Tuning a minibinder against a YbaK domain protein

The target is a YbaK/aminoacyl-tRNA synthetase-associated domain-containing protein from Lactobacillus mulieris: MKKDIETLLNKLKINYRLIEHVPVWKMEDALDLALDCELLKSLVFKDEKNQTFFLLVCKAEERVNISALAKLVRTSRSKLNFASKEDLIALKTKAGLVSPLDFSNKYSIIISEEVKSLGNVGIHAGSNIETLILDVEDLVKCLVKQQRNLIWM

The starting design is a 63-residue minibinder: MTLEERFEEMFEEMTYDEMVEFMNKAMASDDDDDEEFELAFQVATDNMYMYYDVGGGGWRKRR

Predicted structure:
């Protein structure tokens, strides 16, 4: 687990589980592990109109309304892109290892309203051989402590 | 073969940036009610969870 994430969790006295597992290469691999949690997707978007990025956090199998997302961040559907590999390198992150707890706080995090009621959720913590499991309310406490700009969708 | 299986097979042969380019073009569409787009979005974002580009689409196959 990344040290900064561990330090935050311990500082806030958050109950969590770190599950070590076989390498996962896509969401289906992680779902096949049948972990006792709801897995979250963390997707990095580039907003070409406003020349910025944001993170979308949603349930693994959630339907995402792209037009509603574009409207929420005040851009257009045609100006909304997935971040490229080059973009992720510039953001000091990596495809498949994006975590809401390890994303630049210069950029907004959009969280799906469906996430609020999930109970235990699973996210990345710095490698593809481990999953961080914590209560969703505690995840939100972490994000607030990190002073992130949270927007609910 | 289901449409979902077709997208899974297609994306397995793509690099991360090829998948991003495909999905960015699809997102520029005005049709939010396109069931084909939504399935492609789901399968593509499932594959974005971890992607390892070793040339020739070097993902680890599903077990």
């Amino acid at each position: 687990m990344k040290k900064d994430i561990e330090t935050l969790l311990n500082k806030l006295k958050i109950n969590y589980r770190l599950i070590e597992h076989v390498p996962v290469w896509k969401m289906e691999d992680a779902l096949d592990l049948a972990l006792d949690c709801e897995l979250l997707k963390s997707l990095v978007f580039k907003d070409e109109k406003n020349q910025t990025f944001f993170l979308l956090v949603c349930k693994a199998e959630e339907r995402v309304n792209i037009s509603a997302l574009a409207k929420l961040v005040r851009t257009s559907r045609s100006k909304l892109n997935f971040a490229s590999k080059e973009d992720l390198i510039a953001l000091k992150t990596k495809a498949g290892l994006v975590s809401p707890l390890d994303f630049s706080n210069k950029y907004s995090i959009i969280i799906s309203e469906e996430v609020k009621s999930l109970g235990n959720v699973g996210i990345h913590a710095g490698s593809n051989i481990e999953t961080l499991i914590l209560d969703v309310e505690d995840l939100v406490k972490c994000l607030v402590k990190q002073q992130r700009n949270l927007i609910w969708m | 073969m289901t449409l979902e299986e077709r997208f899974e097979e297609m994306f397995e042969e793509m690099t991360y940036d090829e998948m991003v380019e495909f999905m960015n073009k699809a997102m520029a569409s005005d049709d939010d009610d396109d069931e084909e787009f939504e399935l492609a979005f789901q399968v593509a974002t499932d594959n974005m969870y971890m992607y390892y580009d070793v040339g020739g689409g070097g993902w680890r196959k599903r077990r």

The site on the target includes a hydrophobic patch formed by strand residues L43, F45 and F82 together with V64 and I66. Around it lie the target's basic K41, R63, R77 and K85, and a loop bearing W25. The binder meets this surface mainly with its second and third helices and the loops that follow them.

Every structure and binding effect here is a computed prediction, not an experimental measurement. Each variant is made from the running best, which at first is the starting design.

Binder M50, in the loop after helix 3, rests against target V24, W25 and N128 and shares a backbone hydrogen bond with W25. Does M50N help or hurt predicted binding?

Result: It helps, and the variant becomes the running best. N50 stays against target V24 and W25 but loses the backbone bond and the N128 contact. Binder Q42 and D46 also rearrange their polar contacts, with Q42 gaining a hydrogen bond to target K41. These mixed changes offer no clear explanation.

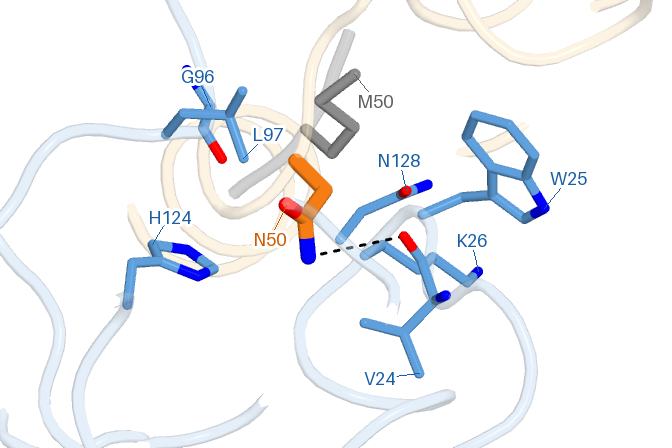
M50N near target V24, W25 and N128, with the old side chain gray, the new one orange and target residues blue. Each close-up shows one of several predicted models, with close polar atoms joined by dashes; only those that persist from model to model count as bonds in the text.

Binder T45, on helix 3, hydrogen-bonds to target K41 and nestles against K41, L43 and F82, while binder loop residue D53 forms a salt bridge with target K85. What would you expect T45W+D53F to do to binding?

Result: Probably weaken it greatly. The variant cannot be placed reliably on the target and is dropped. Tryptophan may be too large for the threonine's space, and phenylalanine cannot form a salt bridge, but the two effects are not separated.

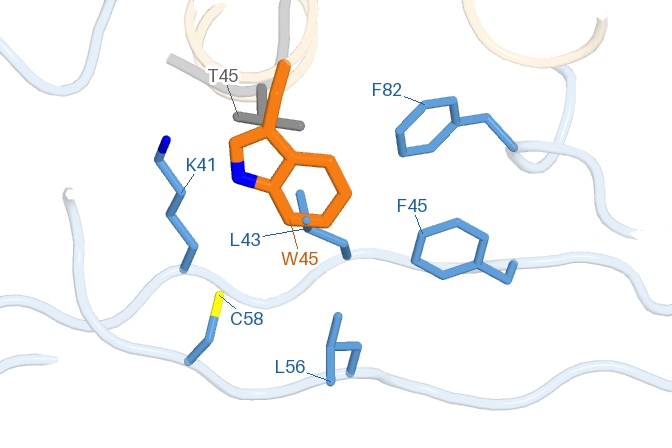
T45W, with the variant laid onto the earlier design's pose, among target K41, L43, F45 and F82.

Binder E38, on helix 3, only grazes target R63 and V64, and binder loop residue Y52 leans on target W25. Is it correct to say that E38Q+Y52D outperforms the running best in predicted binding?

Result: Correct; it does, and both mutations are carried forward. Q38 lies against target R63 and hydrogen-bonds to the V64 backbone, while D52 has no lasting contact. Unlike glutamate, glutamine can donate a hydrogen bond, which may suit this spot, though either mutation could account for the gain.

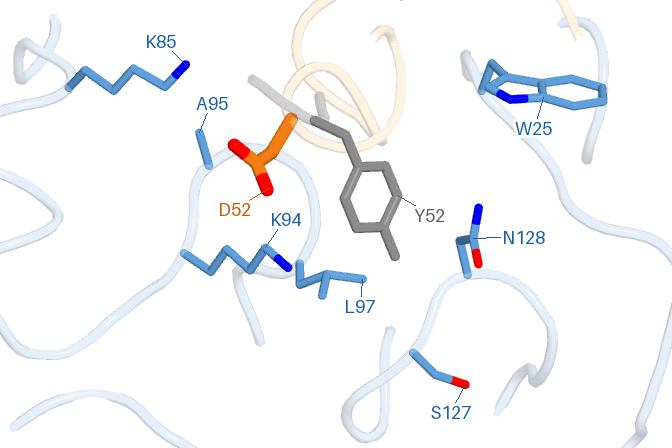
Y52D with target W25, K94 and N128.

Binder loop residue D30 bonds through its backbone to target R77, and binder F41, on helix 3, sits against target L43, V64 and F82. Imagine a version that differs only by D30E+F41Y. How would its affinity compare?

Result: Predicted affinity is comparable, so the running best stands. E30 keeps the backbone bond, which needs no particular side chain. Y41 still meets target V64 and F82 but leaves L43, and its hydroxyl finds no partner on the target.

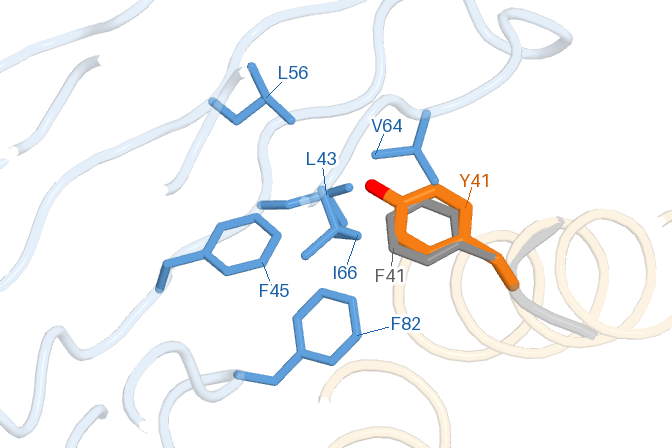
F41Y among target L43, V64 and F82.

Leucine would keep binder position 41 hydrophobic while removing the ring that meets target L43, V64 and F82. After F41L, does predicted binding go down?

Result: No, it stays level, and F41 is retained. L41 touches target I66 and F82, suggesting that this patch accepts more than one hydrophobic shape.

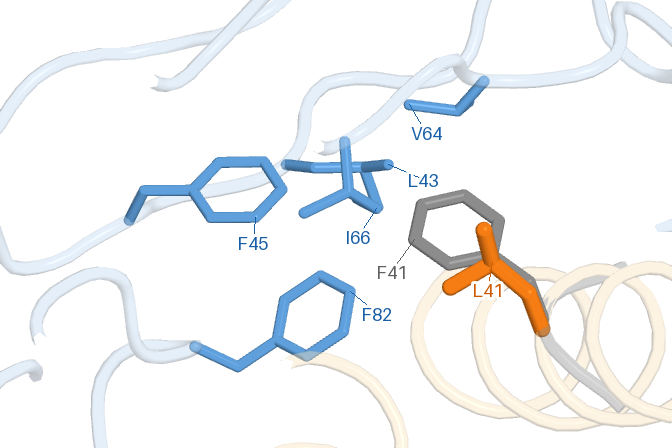
F41L with target L43, V64, I66 and F82.

Binder Q38 touches target R63 and bonds to the V64 backbone, while binder R60, on helix 4, sits near the like charge of target K26. After Q38I+R60K, is the binder predicted to attach better?

Result: No, about as before, and neither mutation is kept. I38 retains the contact with target R63 without the hydrogen bond, and K60 makes no stable contact. Binder E35 loses a salt bridge to target R63 as binder F41 gains target I66, so the changes may offset each other.

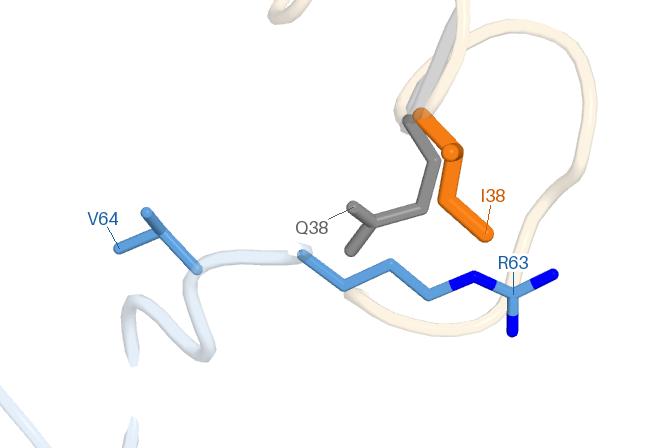
Q38I beside target R63 and V64.

On binder helix 4, W59 rests on target W25, and its neighbor R60 lies near target K26. Does W59M+R60M help or hurt predicted binding?

Result: Neither, so the running best is unchanged. M59 has no persistent contact and M60 just brushes target W25. The original tryptophan pairing seems dispensable, unless relief of charge repulsion masks its loss.

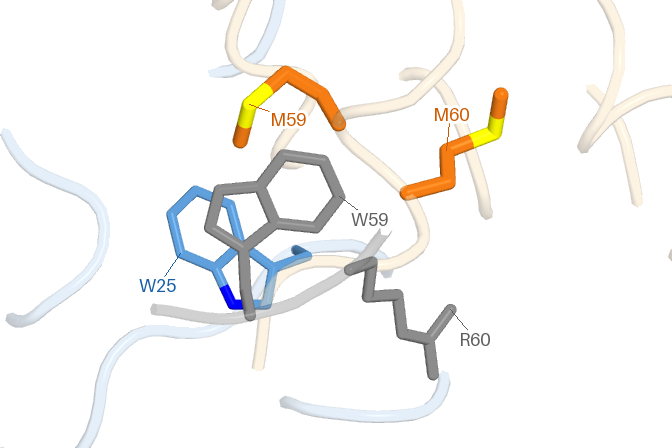
W59M+R60M near target W25, with the old binder laid onto the new pose.

Binder G58, also on helix 4, makes only glancing contact with target W25. What would you expect G58S to do to binding, if anything?

Result: Probably nothing, and it is not adopted. Binder M48 gains a backbone hydrogen bond with target G96, but the serine itself finds no steady partner, so this position appears peripheral.

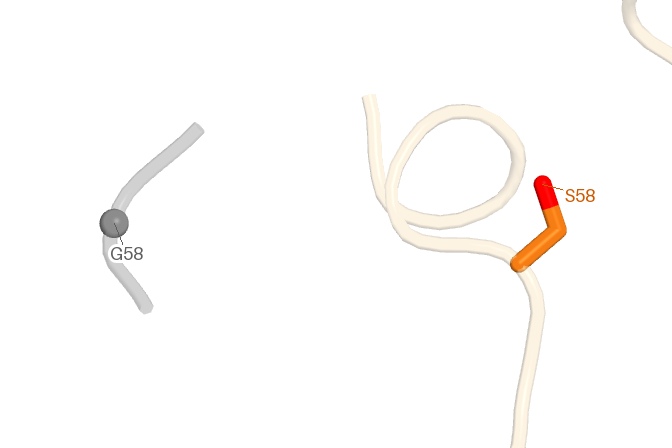
G58S, with the old binder laid onto the new pose and no target residue close enough to draw.

Binder D32, in the loop between helices 2 and 3, touches target N65 and I66, hydrogen-bonds to R63, I66 and S67, and forms a salt bridge with R77. Binder F37, on helix 3, covers target V64 and I66. Is it correct to say that D32P+F37V outperforms the running best?

Result: Incorrect; it is predicted to bind far more weakly and is discarded. P32 touches target I66 and R77 without any of those polar bonds, and V37 scarcely reaches I66. Binder M27 and D30 also lose their backbone bonds to target R77. Both the lost polar network and the reduced hydrophobic cover are plausible causes.

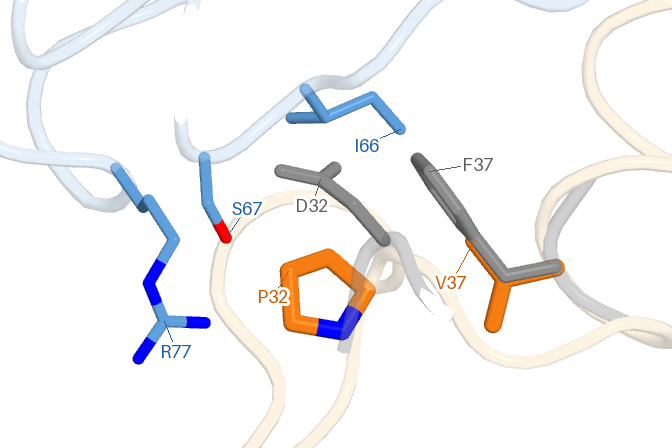
D32P+F37V near target I66, S67 and R77, with the old binder laid onto the new pose.

Binder M27, on helix 2, fits among target F45, I66, N81 and F82 and bonds through its backbone to R77. Binder W59 rests on target W25. Imagine changing only M27W+W59L. How would affinity compare?

Result: Predicted affinity is lower, and the running best stays. W27 keeps the methionine's partners and adds hydrogen bonds to the target backbone at R77 and L80, while L59 hardly meets target W25. The contacts do not settle the cause, but they show that extra bonds need not improve a design.

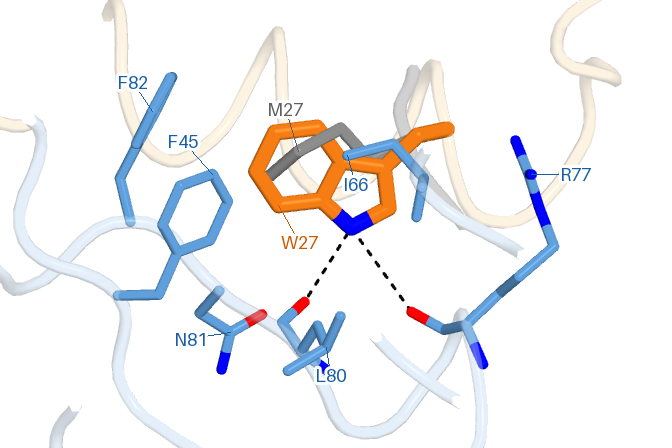
M27W among target F45, I66, R77, L80 and F82.

Binder D30 offers its backbone to target R77, while binder G55, in the loop after helix 3, has no regular contact. After D30N+G55I, does predicted binding go down?

Result: No, it goes up, and this variant becomes the running best. N30 keeps the backbone bond, and I55 settles against target W25. Binder D52 gains a hydrogen bond to target N128, and binder D53 a salt bridge to target K94. Replacing flexible glycine with a hydrophobic residue may steady this loop, although D30N could contribute too.

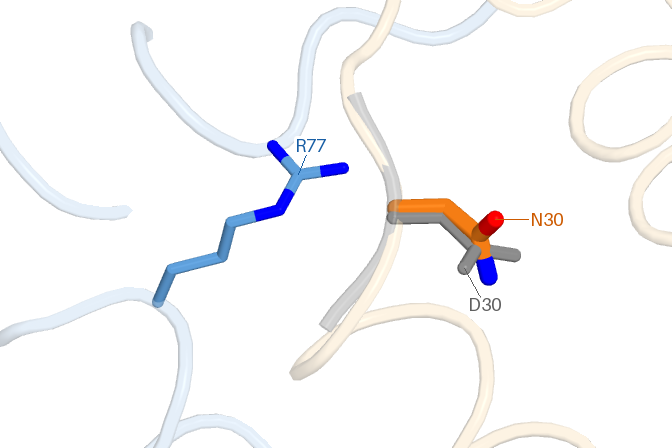
D30N beside target R77.

Binder E8, on helix 1, lies near the like charge of target E28, and binder loop residue D31 skims target R77. After E8D+D31W, is the binder predicted to attach better?

Result: No, about as before, and the pair is left behind. D8 forms a salt bridge with target K26, while W31 still only skims target R77. Salt bridges exposed to water often add little, which may be the case here.

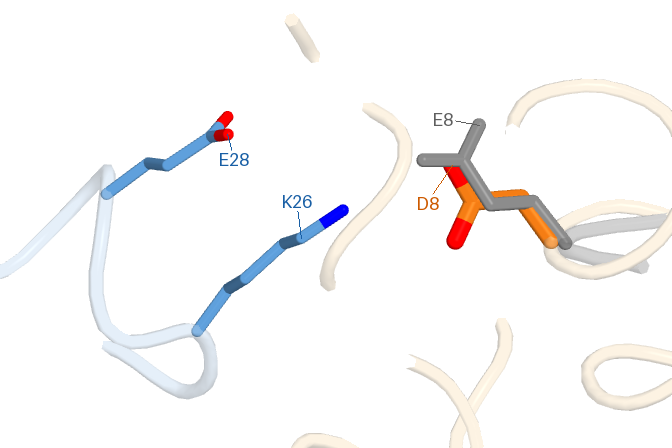
E8D with target K26 and E28.

Binder Y16, on helix 2, lies against target K85, L88 and A95. Binder Y49, on helix 3, contacts target M27 and H124 and bonds to H124 through its backbone. Does Y16F+Y49A help or hurt predicted binding?

Result: Neither, and both tyrosines stay. F16 keeps the same partners and adds target S84, while A49 preserves only the backbone bond. Neither the hydroxyl at 16 nor the ring at 49 seems essential, though opposing effects could cancel.

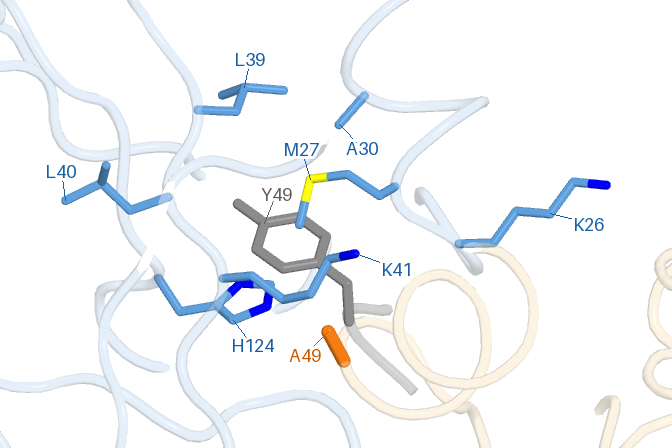
Y49A near target K26, M27 and H124.

Binder T45 hydrogen-bonds to target K41 and fits against K41, L43 and F82. Serine would keep its hydroxyl and remove its methyl group. What would you expect T45S to do to binding?

Result: Probably weaken it, so T45 remains. S45 still bonds to target K41 and touches L43 but no longer reaches F82, and binder D52 loses its bond to target N128. This single mutation suggests that the methyl group matters, likely by filling space beside target F82.

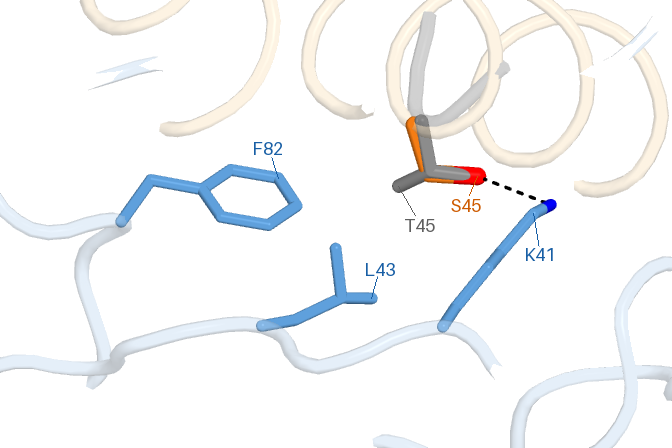
T45S with target K41, L43 and F82.

The flexible side chain of binder M27 reaches target F45, I66, N81 and F82. Is it correct to say that M27I outperforms the running best?

Result: Incorrect; predicted binding is on par, and methionine is kept. I27 retains only the contact with target F82 and the backbone bond to R77. A shorter hydrophobic side chain that still reaches F82 may be enough.

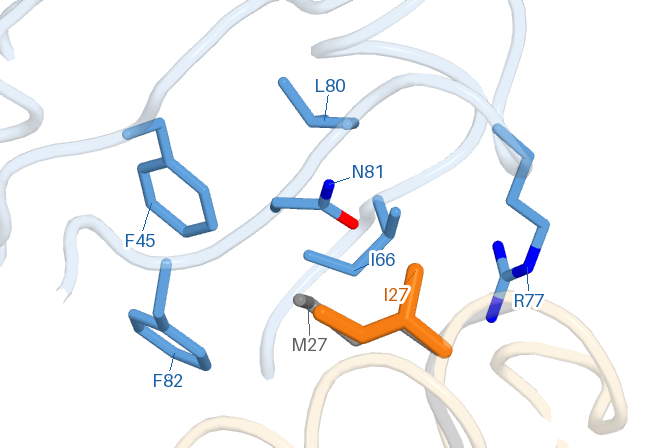
M27I among target F45, I66, R77 and F82.

Binder E12, on helix 1, has no consistent contact with the target. Imagine a version that differs only by E12Q. How would its affinity compare?

Result: Modelled affinity is roughly unchanged, and the running best holds. Q12 merely grazes target W25, probably too lightly to matter.

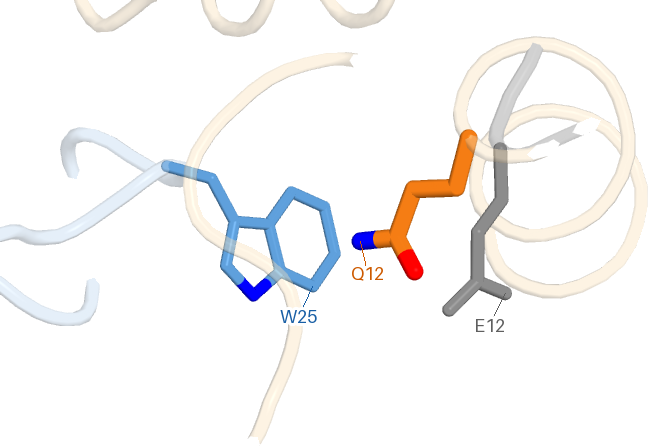
E12Q near target W25.

Binder M27 occupies the patch around target F45, I66 and F82, while binder N50 lies along target V24, W25 and K26. After M27G+N50R, does predicted binding go down?

Result: Yes, it goes down, and the variant is set aside. G27 keeps only the backbone bond to target R77, R50 has no settled contact, and binder Y49 loses its hold on target H124. Lost packing at either position could be responsible, and glycine may also loosen helix 2.

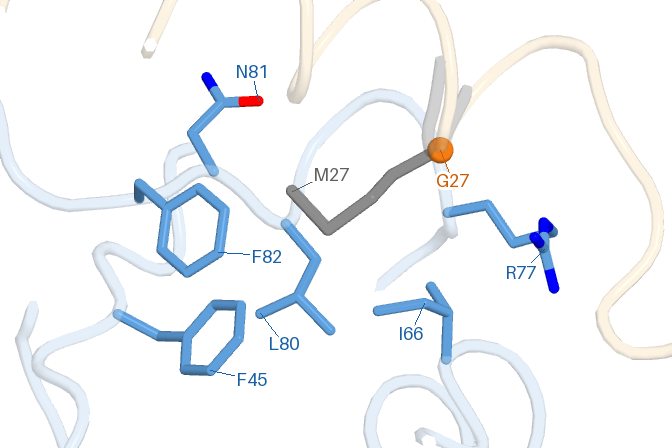
M27G with target F45, I66, R77 and F82.

Binder D46, on helix 3, touches target M27 and forms a salt bridge with target K41. After D46Y, is the binder predicted to attach better?

Result: No, about as before, so D46 stays. Y46 spreads across target W25, K26, M27, A30 and A60 but gives up the salt bridge, and binder D53 loses its own with target K94. Broader packing appears to trade evenly against charge pairing.

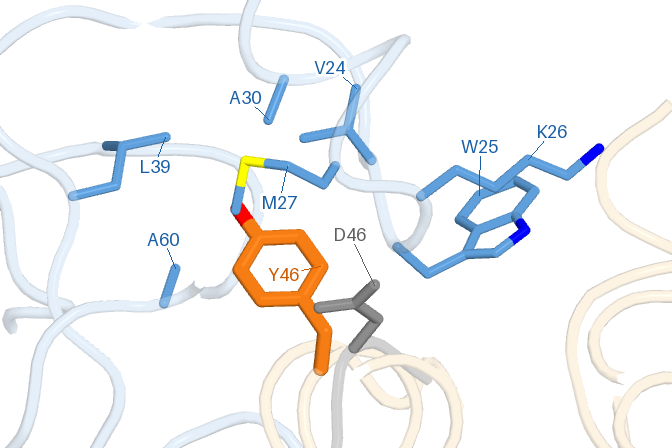
D46Y among target W25, K26, M27, A30 and A60.

Binder A28, on helix 2, abuts target S78, and binder F41 meets target L43, V64 and F82. Does A28S+F41W help or hurt predicted binding?

Result: Neither, and the mutations are not taken up. S28 lightly touches target R77 and S78, while W41 adds target F45, L56 and I66 to the existing partners. There seems to be room for a larger ring, but filling it brings no net gain in this pairing.

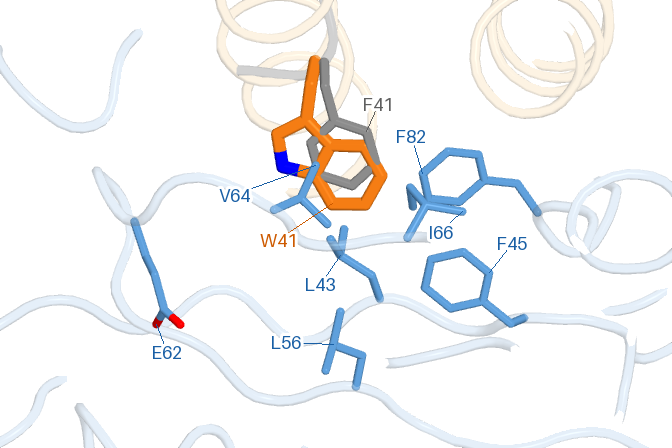
F41W among target L43, F45, L56, V64, I66 and F82.

The overall best design carries D30N+E38Q+M50N+Y52D+G55I, has a confidently modelled interface, and is predicted to bind far better than the start: MTLEERFEEMFEEMTYDEMVEFMNKAMASNDDDDEEFQLAFQVATDNMYNYDDVIGGGWRKRR

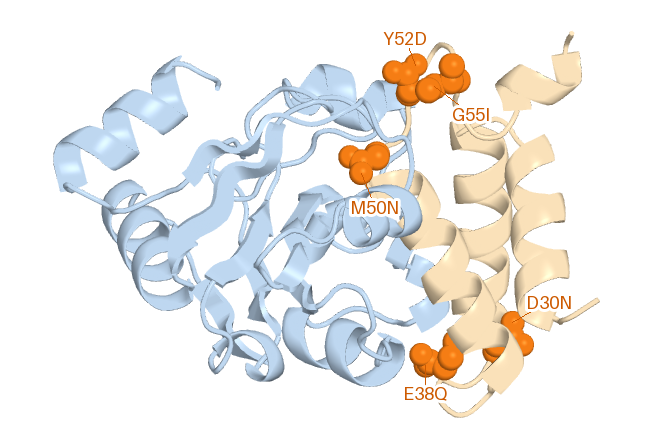
The whole final complex, with the target pale blue, the binder pale orange and side chains that differ from the start as orange spheres.

The predictions favor a binder that covers target F82 and its hydrophobic neighbors, here using binder V20, M23, M27, F37, F41, T45 and M48. The clearest preference is at binder position 45, where threonine offers both a hydroxyl to target K41 and a methyl group to the patch. Position 27 accepts methionine or isoleucine, and position 41 tolerates leucine as well as several aromatic side chains.

Around that core, the favored design keeps binder D32 bonded to target S67 and R77 and places a glutamine at binder position 38 by the target V64 backbone. Its loop after helix 3 sets N50 and hydrophobic I55 against target W25, acidic D52 by target N128, and D53 by target K85 and K94. Of the retained mutations, only M50N is shown to help on its own.

The predictions argue against serine at binder position 45 and, most strongly, against T45W+D53F and D32P+F37V. Tryptophan or glycine at position 27 also calls for caution, though each is tested alongside another mutation. Changes to helices 1 and 4 offer no predicted gain, and neither does enlarging a side chain at 41 or 46 to touch more of the target.